# Mutating a nanobody against Liberibacter africanus acyl carrier protein

The target is acyl carrier protein from Liberibacter africanus, which carries growing acyl chains during fatty acid synthesis.

Target sequence: MSNTGDNSSQNKMSAGHAADSFTEEYITQTVYDITQSHLGKLKNVEVTKSSRFIEDLGADSLDTVELVMNFEEEFEIDISEDNAKSILTIGDAIDFIKKACEEKREKSGEIAEEIVEK

Starting nanobody (116 residues): QVQLVESGGGLVQPGGRLRLSCAASGFTFSLYIMQWYRQSPGTERELVAAIYNYKGKTDYGDSVKGRFTISRDNAKTTVYLEMNSLKPEDTATYYCSAKNYDTTYWGRGTQVTVSS

Modelled complex:
């Protein structure tokens, strides 16, 4: 499938990538998309980065576990139980995922640099 | 330039069917939740159906569940609304909408009239 036409390749991942690098726009929209699709109707509630999963969006404890699992799967990252407890808002999720994806990318770059030196 | 162009509206008898299409351009289609809204004169615009990118999940307004089906074709940048078992209460202007975390785009609408 071509990565042209709708610019989805630029927003999802860089062409020809070797690391798990996602654009901020893709991360933000994907967190939004996953959350809304999982929790169902949010038609009368504006969802923003400050929206709290439990208090504002009505997630229960099963929802939060499932949301974290969906984030881990989609972004190919690990979210520890301790880190999951700190993810209270849409913004928290986005910020954590951005950091986790950047850390994976830096590790991949460090490994590639080490190989070249040899 | 963003465009959402609805088509497929018209006049139909109760119990009939219609298929609406919304051709989209000017934005990254696969990053948007696609929605259909409708509005009758003197009423608030109401959500009819939504289709998400994540796993192709869908959501419907209570009054159309089981009768309407939303689908999307990311390669054609088009969203569809299959409307079956149409009722006079479904008479409205139907709007295509594209929504992300920051922005909502709207089409100009297509009229659906269900009348005997």
């Amino acid at each position: 499938m071509s990565n042209t036409g709708d610019n989805s390749s630029q927003n999802k991942m860089s062409a020809g990538h070797a690391a798990d690098s996602f654009t901020e726009e893709y991360i933000t929209q994907t967190v939004y998309d996953i959350t809304q699709s999982h929790l169902g109707k949010l038609k009368n509630v504006e969802v923003t980065k400050s929206s709290r999963f439990i208090e504002d969006l009505g997630a229960d404890s099963l929802d939060t576990v499932e949301l974290v699992m969906n984030f881990e799967e989609e972004f190919e990252i690990d979210i520890s139980e301790d880190n999951a407890k700190s993810i209270l808002t849409i913004g928290d999720a986005i910020d954590f995922i951005k950091k986790a994806c950047e850390e994976k990318r830096e590790k991949s770059g460090e490994i590639a640099e080490e190989i070249v030196e040899k | 330039q963003v465009q959402l162009v609805e088509s497929g509206g018209g006049l139909v008898q109760p119990g009939g069917r219609l298929r609406l299409s919304c051709a989209a351009s000017g934005f990254t289609f696969s990053l948007y939740i696609m929605q259909w809204y409708r509005q009758s004169p003197g009423t608030e615009r109401e959500l009819v159906a939504a289709i998400y990118n994540y796993k192709g999940k869908t959501d419907y307004g209570d009054s159309v569940k089981g009768r309407f089906t939303i689908s999307r074709d990311n390669a054609k940048t088009t969203v569809y609304l299959e409307m079956n078992s149409l009722k006079p209460e479904d008479t409205a202007t139907y709007y295509c909408s594209a929504k992300n975390y920051d922005t909502t785009y709207w089409g100009r609408g297509t009229q659906v009239t269900v009348s005997s």

The site comprises the target's helical stretch from Glu25 to His38, the loop after it, and neighboring helical residues such as Asn70 and Glu74. Numbering runs sequentially along each chain, with no antibody scheme. All structures and binding effects here are computed, not measured. Each mutant is built on, and compared with, the best design so far, the incumbent.

## 1. N53I

N53I sends predicted affinity sharply down. The binder's Asn53, in CDR2, hydrogen-bonds through its backbone to target Asp33, and the mutant cannot be placed reliably. A β-branched side chain may disfavor the loop shape that bond needs.

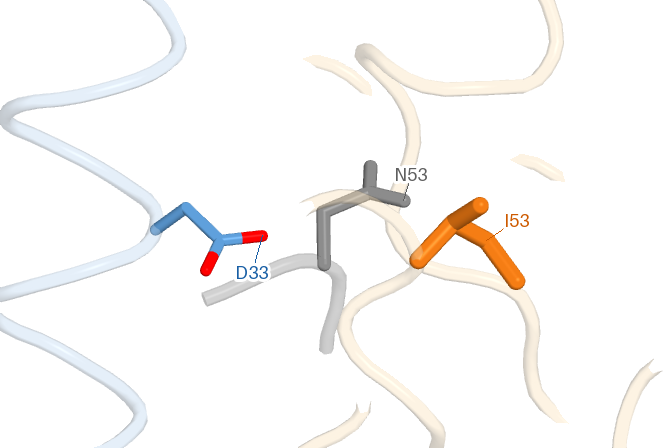
N53I overlaid on the earlier pose near Asp33, with the old side chain gray, the new one orange and target residues blue. Dashes in these pictures mark polar contacts in a single prediction; the text goes by what most predictions agree on, which may be fewer bonds.

## 2. L31N

The predicted affinity with L31N roughly equals the incumbent's. In CDR1, Leu31 rests against target Glu25 and makes a backbone hydrogen bond to Gln29. Asparagine keeps only the bond, in a shifted pose, so leucine's packing probably contributes little.

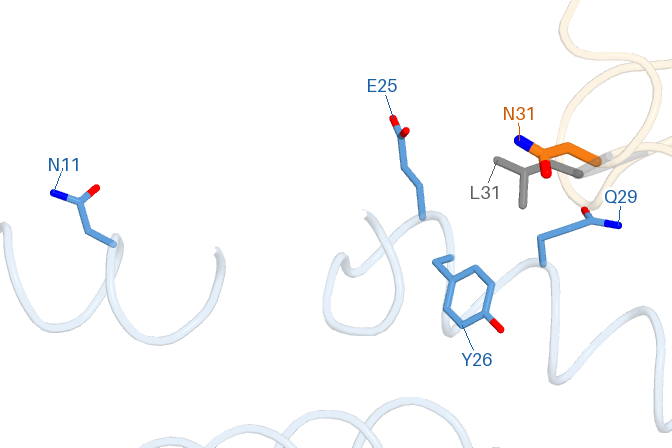
L31N with target Glu25, Tyr26 and Gln29.

## 3. L31S

With L31S, modelled association seems to hold. Serine only grazes target Gln29 and binder Tyr52 leaves Asp33, while binder Asn53 gains a hydrogen bond to Asp33, perhaps compensating. Leu31 stays.

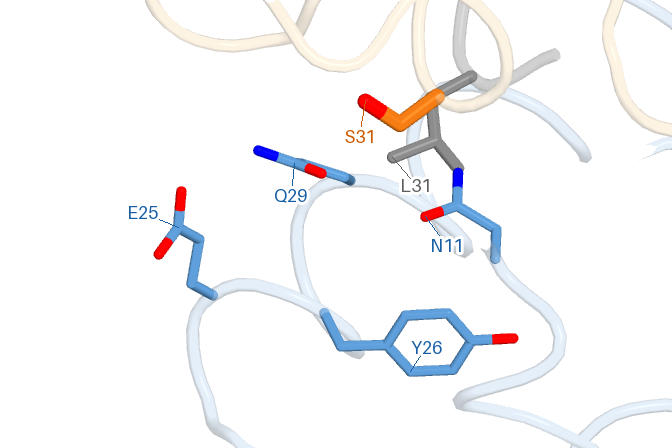
L31S with target Glu25, Tyr26 and Gln29.

## 4. L31F+N53P

The computed effect of L31F+N53P on binding is severely detrimental, and no dependable pose emerges. Proline lacks an amide hydrogen and constrains the backbone, which could disrupt CDR2's bond to target Asp33, but this mutant cannot separate the two mutations.

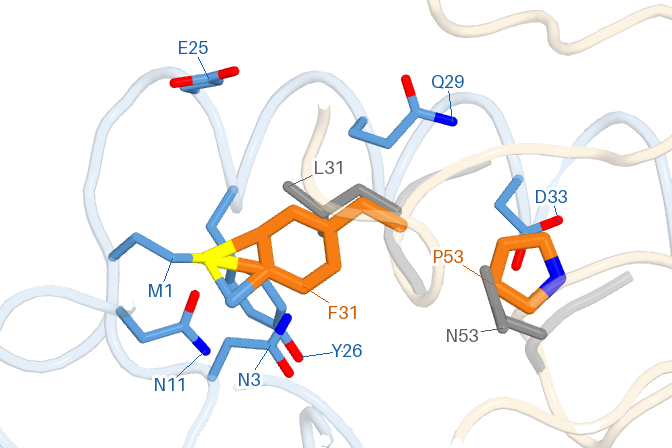
L31F+N53P with target Glu25, Tyr26, Gln29 and Asp33.

## 5. Y54E

Introducing Y54E is predicted to lower binding drastically. Tyr54 of CDR2 lies against target Ile34 and Asn70, hydrogen-bonding to Asn70 and, through its backbone, to Asp33. The mutant has no trustworthy pose, plausibly because target Asp33, Glu73 and Glu74 repel another carboxylate.

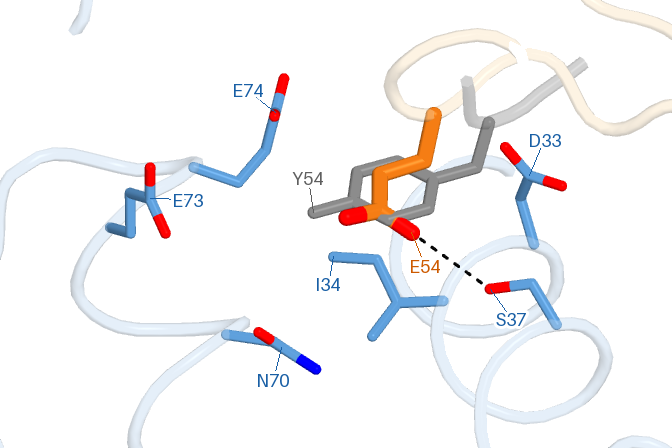
Y54E with target Asp33, Ile34, Asn70, Glu73 and Glu74.

## 6. Y52F

Y52F leaves predicted affinity flat. Either ring at this CDR2 position covers target Asp33, Gln36 and Ser37, so the hydroxyl looks dispensable. Binder Asp59 also reaches target Lys41, but the incumbent stands.

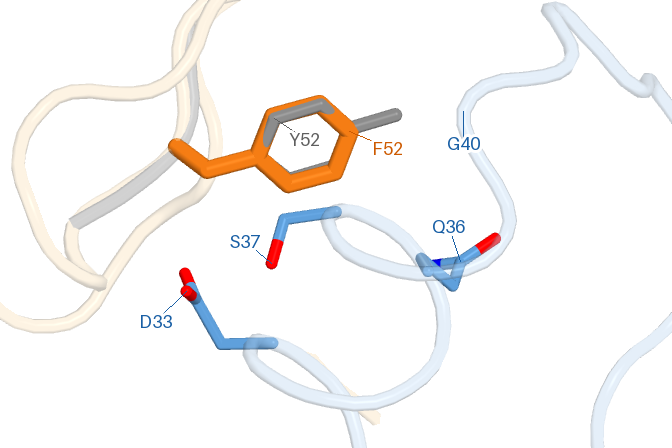
Y52F with target Asp33, Gln36 and Ser37.

## 7. Y52F+K57G

The modelled affinity of Y52F+K57G trails the incumbent's. CDR2's Lys57 lies against target Ser37, which glycine scarcely reaches. The pose shifts, Phe52 loses Ser37, and binder Lys99 loses its hydrogen bond to target Tyr32, despite new contacts with Leu42. Since Y52F alone is neutral, removing the lysine is the likely cause.

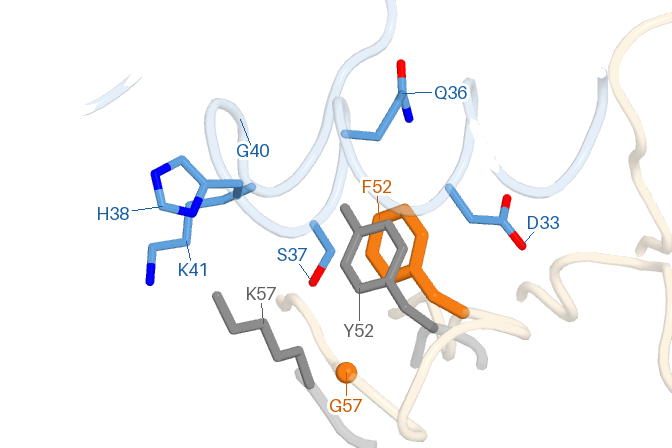
Y52F+K57G with target Asp33, Gln36 and Ser37.

## 8. N53V

With N53V, predicted association deteriorates badly. As with isoleucine, the model finds no convincing placement. Valine is smaller but still hydrophobic and β-branched, suggesting that CDR2 needs asparagine's polarity or backbone freedom beside target Asp33.

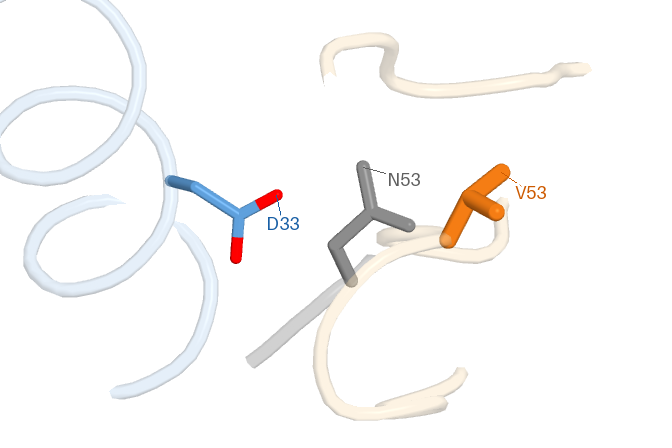
N53V superposed on the earlier pose, near target Asp33.

## 9. I33T+Y101F

The predicted effect of I33T+Y101F is favorable, making this the incumbent. In CDR1, Ile33's packing against target Tyr32 and Asp33 gives way to a threonine hydrogen bond to Asp33. In CDR3, Phe101 retains tyrosine's contacts with target Thr28, Gln29 and Tyr32, including the backbone bond to Gln29.

The binder also shifts, bringing its Leu47 and Asp59 onto target Leu42 and breaking Lys99's bond to Tyr32. Neither mutation can be credited individually from this pair.

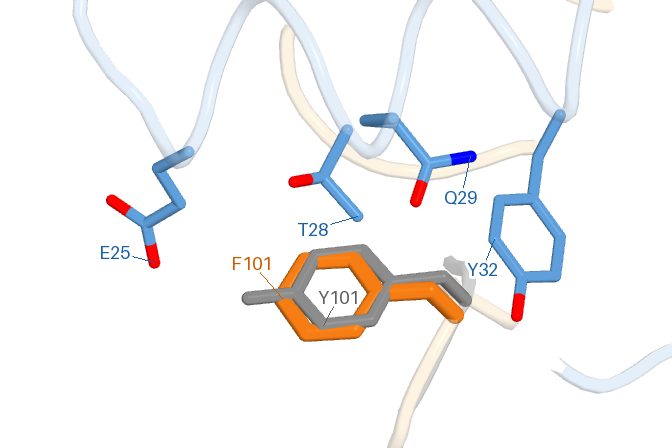
Y101F with target Thr28, Gln29 and Tyr32.

## 10. K55T+F101V

Introducing K55T+F101V is expected to weaken binding greatly. It removes both the salt bridge from CDR2's Lys55 to target Glu73 and the ring lying against Thr28, Gln29 and Tyr32. Either loss could explain why no reliable complex is modelled.

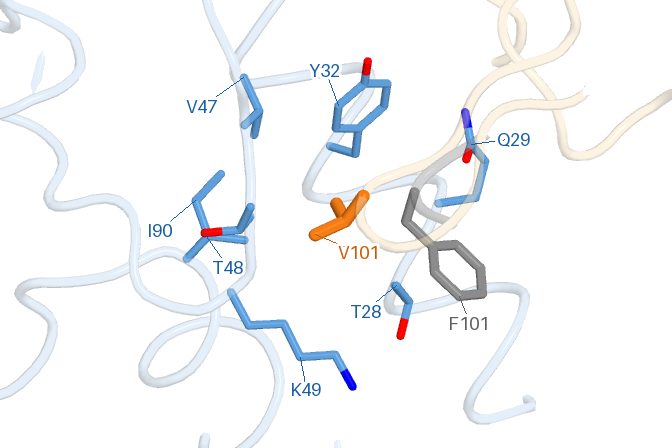
F101V with target Thr28, Gln29, Tyr32 and Val47.

## 11. L31F

L31F moves predicted affinity up and is carried forward. Leucine by now touches target Glu25 and Tyr26, and phenylalanine adds Gln29. As the pose adjusts, binder Phe101 reaches target Val47 and Thr48, and Asn100 meets Gln29, though Thr33 loses its bond to Asp33.

The broader ring probably covers more of the helix and seats CDR3 better. The gain also points toward proline as the trouble in mutant 4, although the background differs.

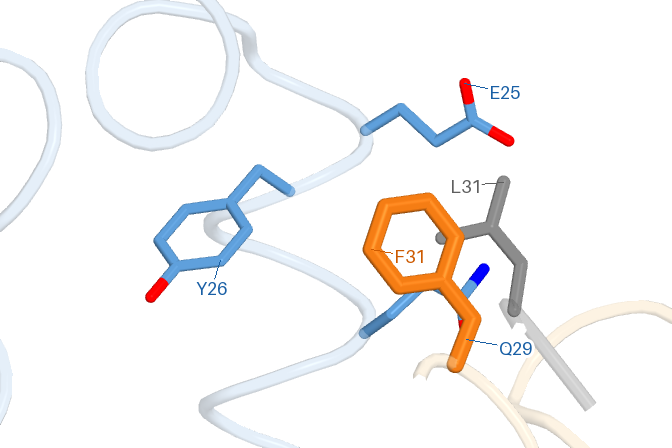
L31F with target Glu25, Tyr26 and Gln29.

## 12. F101Y

The computed affinity with F101Y falls short of the incumbent's. Phe101 nestles among target Thr28, Tyr32, Val47, Thr48, Lys49 and Ile90. Tyrosine withdraws to Thr28, Gln29 and Tyr32, and binder Asn53 and Tyr54 lose their backbone bonds to Asp33, although Thr33 regains its bond there. This partly hydrophobic recess apparently accommodates a hydroxyl poorly.

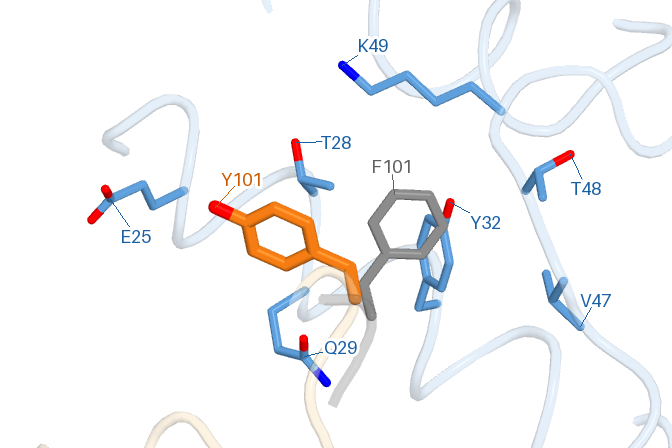
F101Y with target Thr28, Tyr32, Val47, Thr48 and Lys49.

## 13. K57N

With K57N, modelled association seems to worsen markedly. Asparagine still touches target Ser37, so the contacts do not explain the drop. Lysine's reach, or its positive charge against an acidic target, may matter.

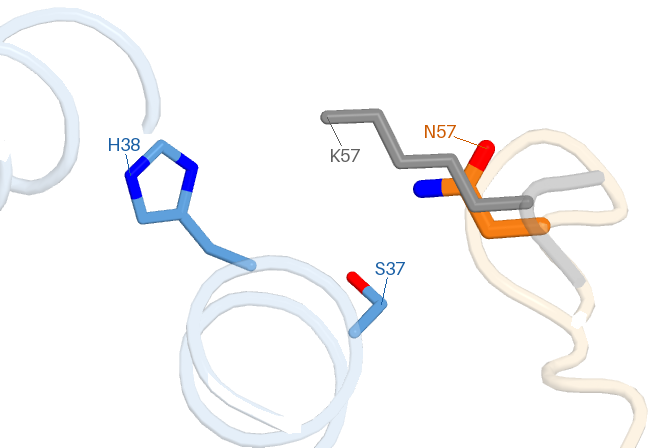
K57N with target Ser37 and His38.

## 14. T33I

The computed effect of T33I is beneficial, and the reversion becomes the incumbent. Thr33 now only brushes target Asp33, whereas isoleucine sits against Tyr32 and Gln36. In this pose, nonpolar bulk seems more useful than an unengaged hydroxyl.

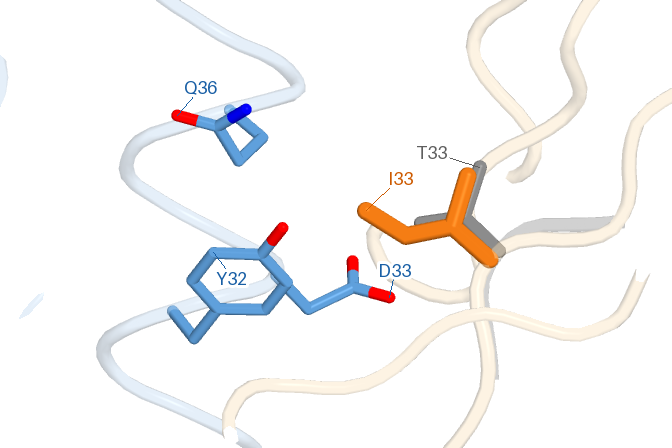
T33I with target Tyr32, Asp33 and Gln36.

## 15. F31S+N100D

Introducing F31S+N100D is predicted to lower binding. Ser31 makes a backbone bond to target Gln29 but gives up the ring's packing against Glu25, Tyr26 and Gln29. In CDR3, Asp100 sits more loosely against Gln29 than asparagine does, and Asp102 loses its hydrogen bond to that residue. Lost packing and added negative charge could both contribute.

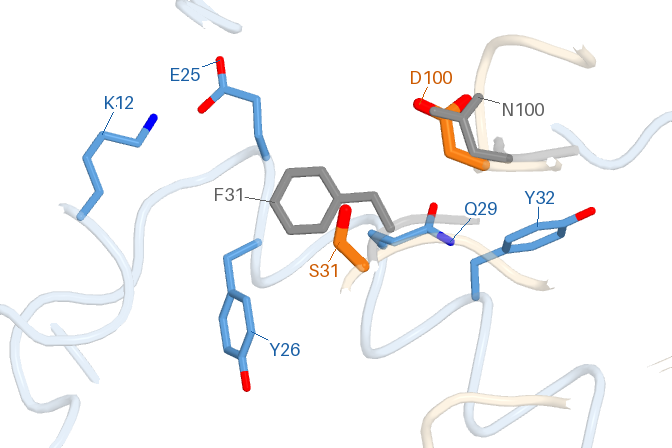
F31S+N100D with target Glu25, Tyr26, Gln29 and Tyr32.

## 16. F31S+K57S

F31S+K57S brings predicted affinity down. Ser31 makes no persistent contact. Ser57 hydrogen-bonds to target Ser37, whereas the incumbent's lysine both lies against Ser37 and bonds to its backbone. Both mutations shorten a contacting side chain, and their costs cannot be separated.

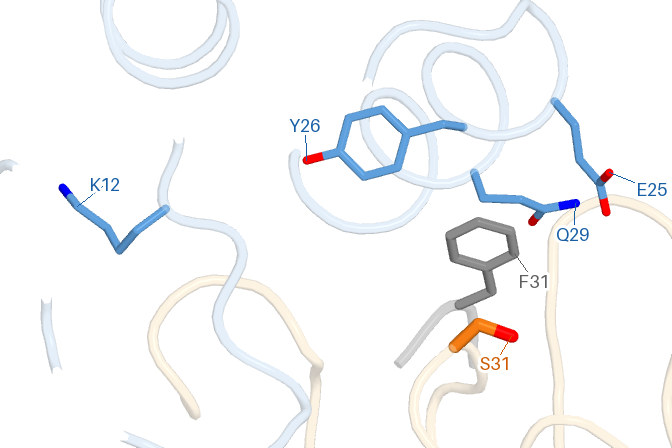
F31S with target Glu25, Tyr26 and Gln29.

## 17. Y54I

The predicted affinity with Y54I about matches the incumbent's, so tyrosine stays. Isoleucine keeps the backbone bond to target Asp33 and contacts Thr30, Asp33, Ile34 and Glu74. The hydrogen bond to Asn70 goes, while binder Lys55 comes against that residue. Given the glutamate result, uncharged bulk seems to matter more than aromaticity.

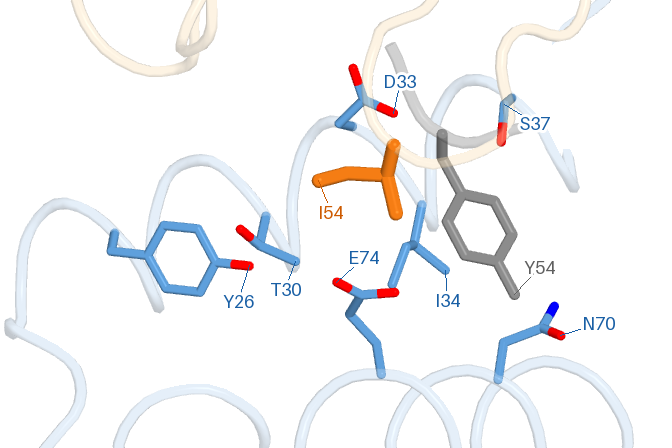
Y54I with target Thr30, Asp33, Ile34, Asn70 and Glu74.

## What this target wants from a binder

The best design is mutant 14, which differs from the start by L31F+Y101F. It is predicted to bind far better, with a confidently modelled interface.

Final sequence: QVQLVESGGGLVQPGGRLRLSCAASGFTFSFYIMQWYRQSPGTERELVAAIYNYKGKTDYGDSVKGRFTISRDNAKTTVYLEMNSLKPEDTATYYCSAKNFDTTYWGRGTQVTVSS

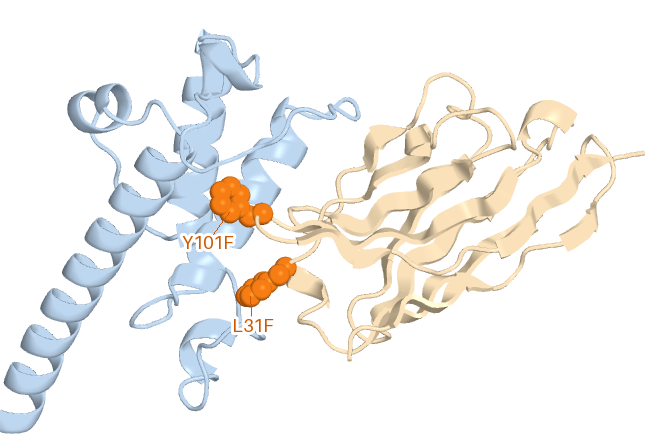
The final complex, target pale blue and binder pale orange, with side chains that differ from the start as orange spheres.

The predictions favor nonpolar side chains along the target's helix: binder Phe31 over Glu25, Tyr26 and Gln29, Ile33 against Tyr32 and Gln36, and Phe101 in the recess beside Val47 and Ile90. Binder Asn100 and Asp102 add polar partners for Gln29, while Leu47 and Asp59 meet target Leu42.

In CDR2, they favor keeping Asn53 and Lys57, along with the backbone bonds from positions 53 and 54 to target Asp33. Position 52 accepts tyrosine or phenylalanine, and position 54 tyrosine or isoleucine.

They disfavor β-branched residues at 53, glutamate at 54, shorter side chains at 57 and, once the ring is seated, a hydroxyl on Phe101. Proline at 53, threonine at 55, aspartate at 100, valine at 101 and serine replacing Phe31 also look unpromising, though that evidence comes only from double mutants.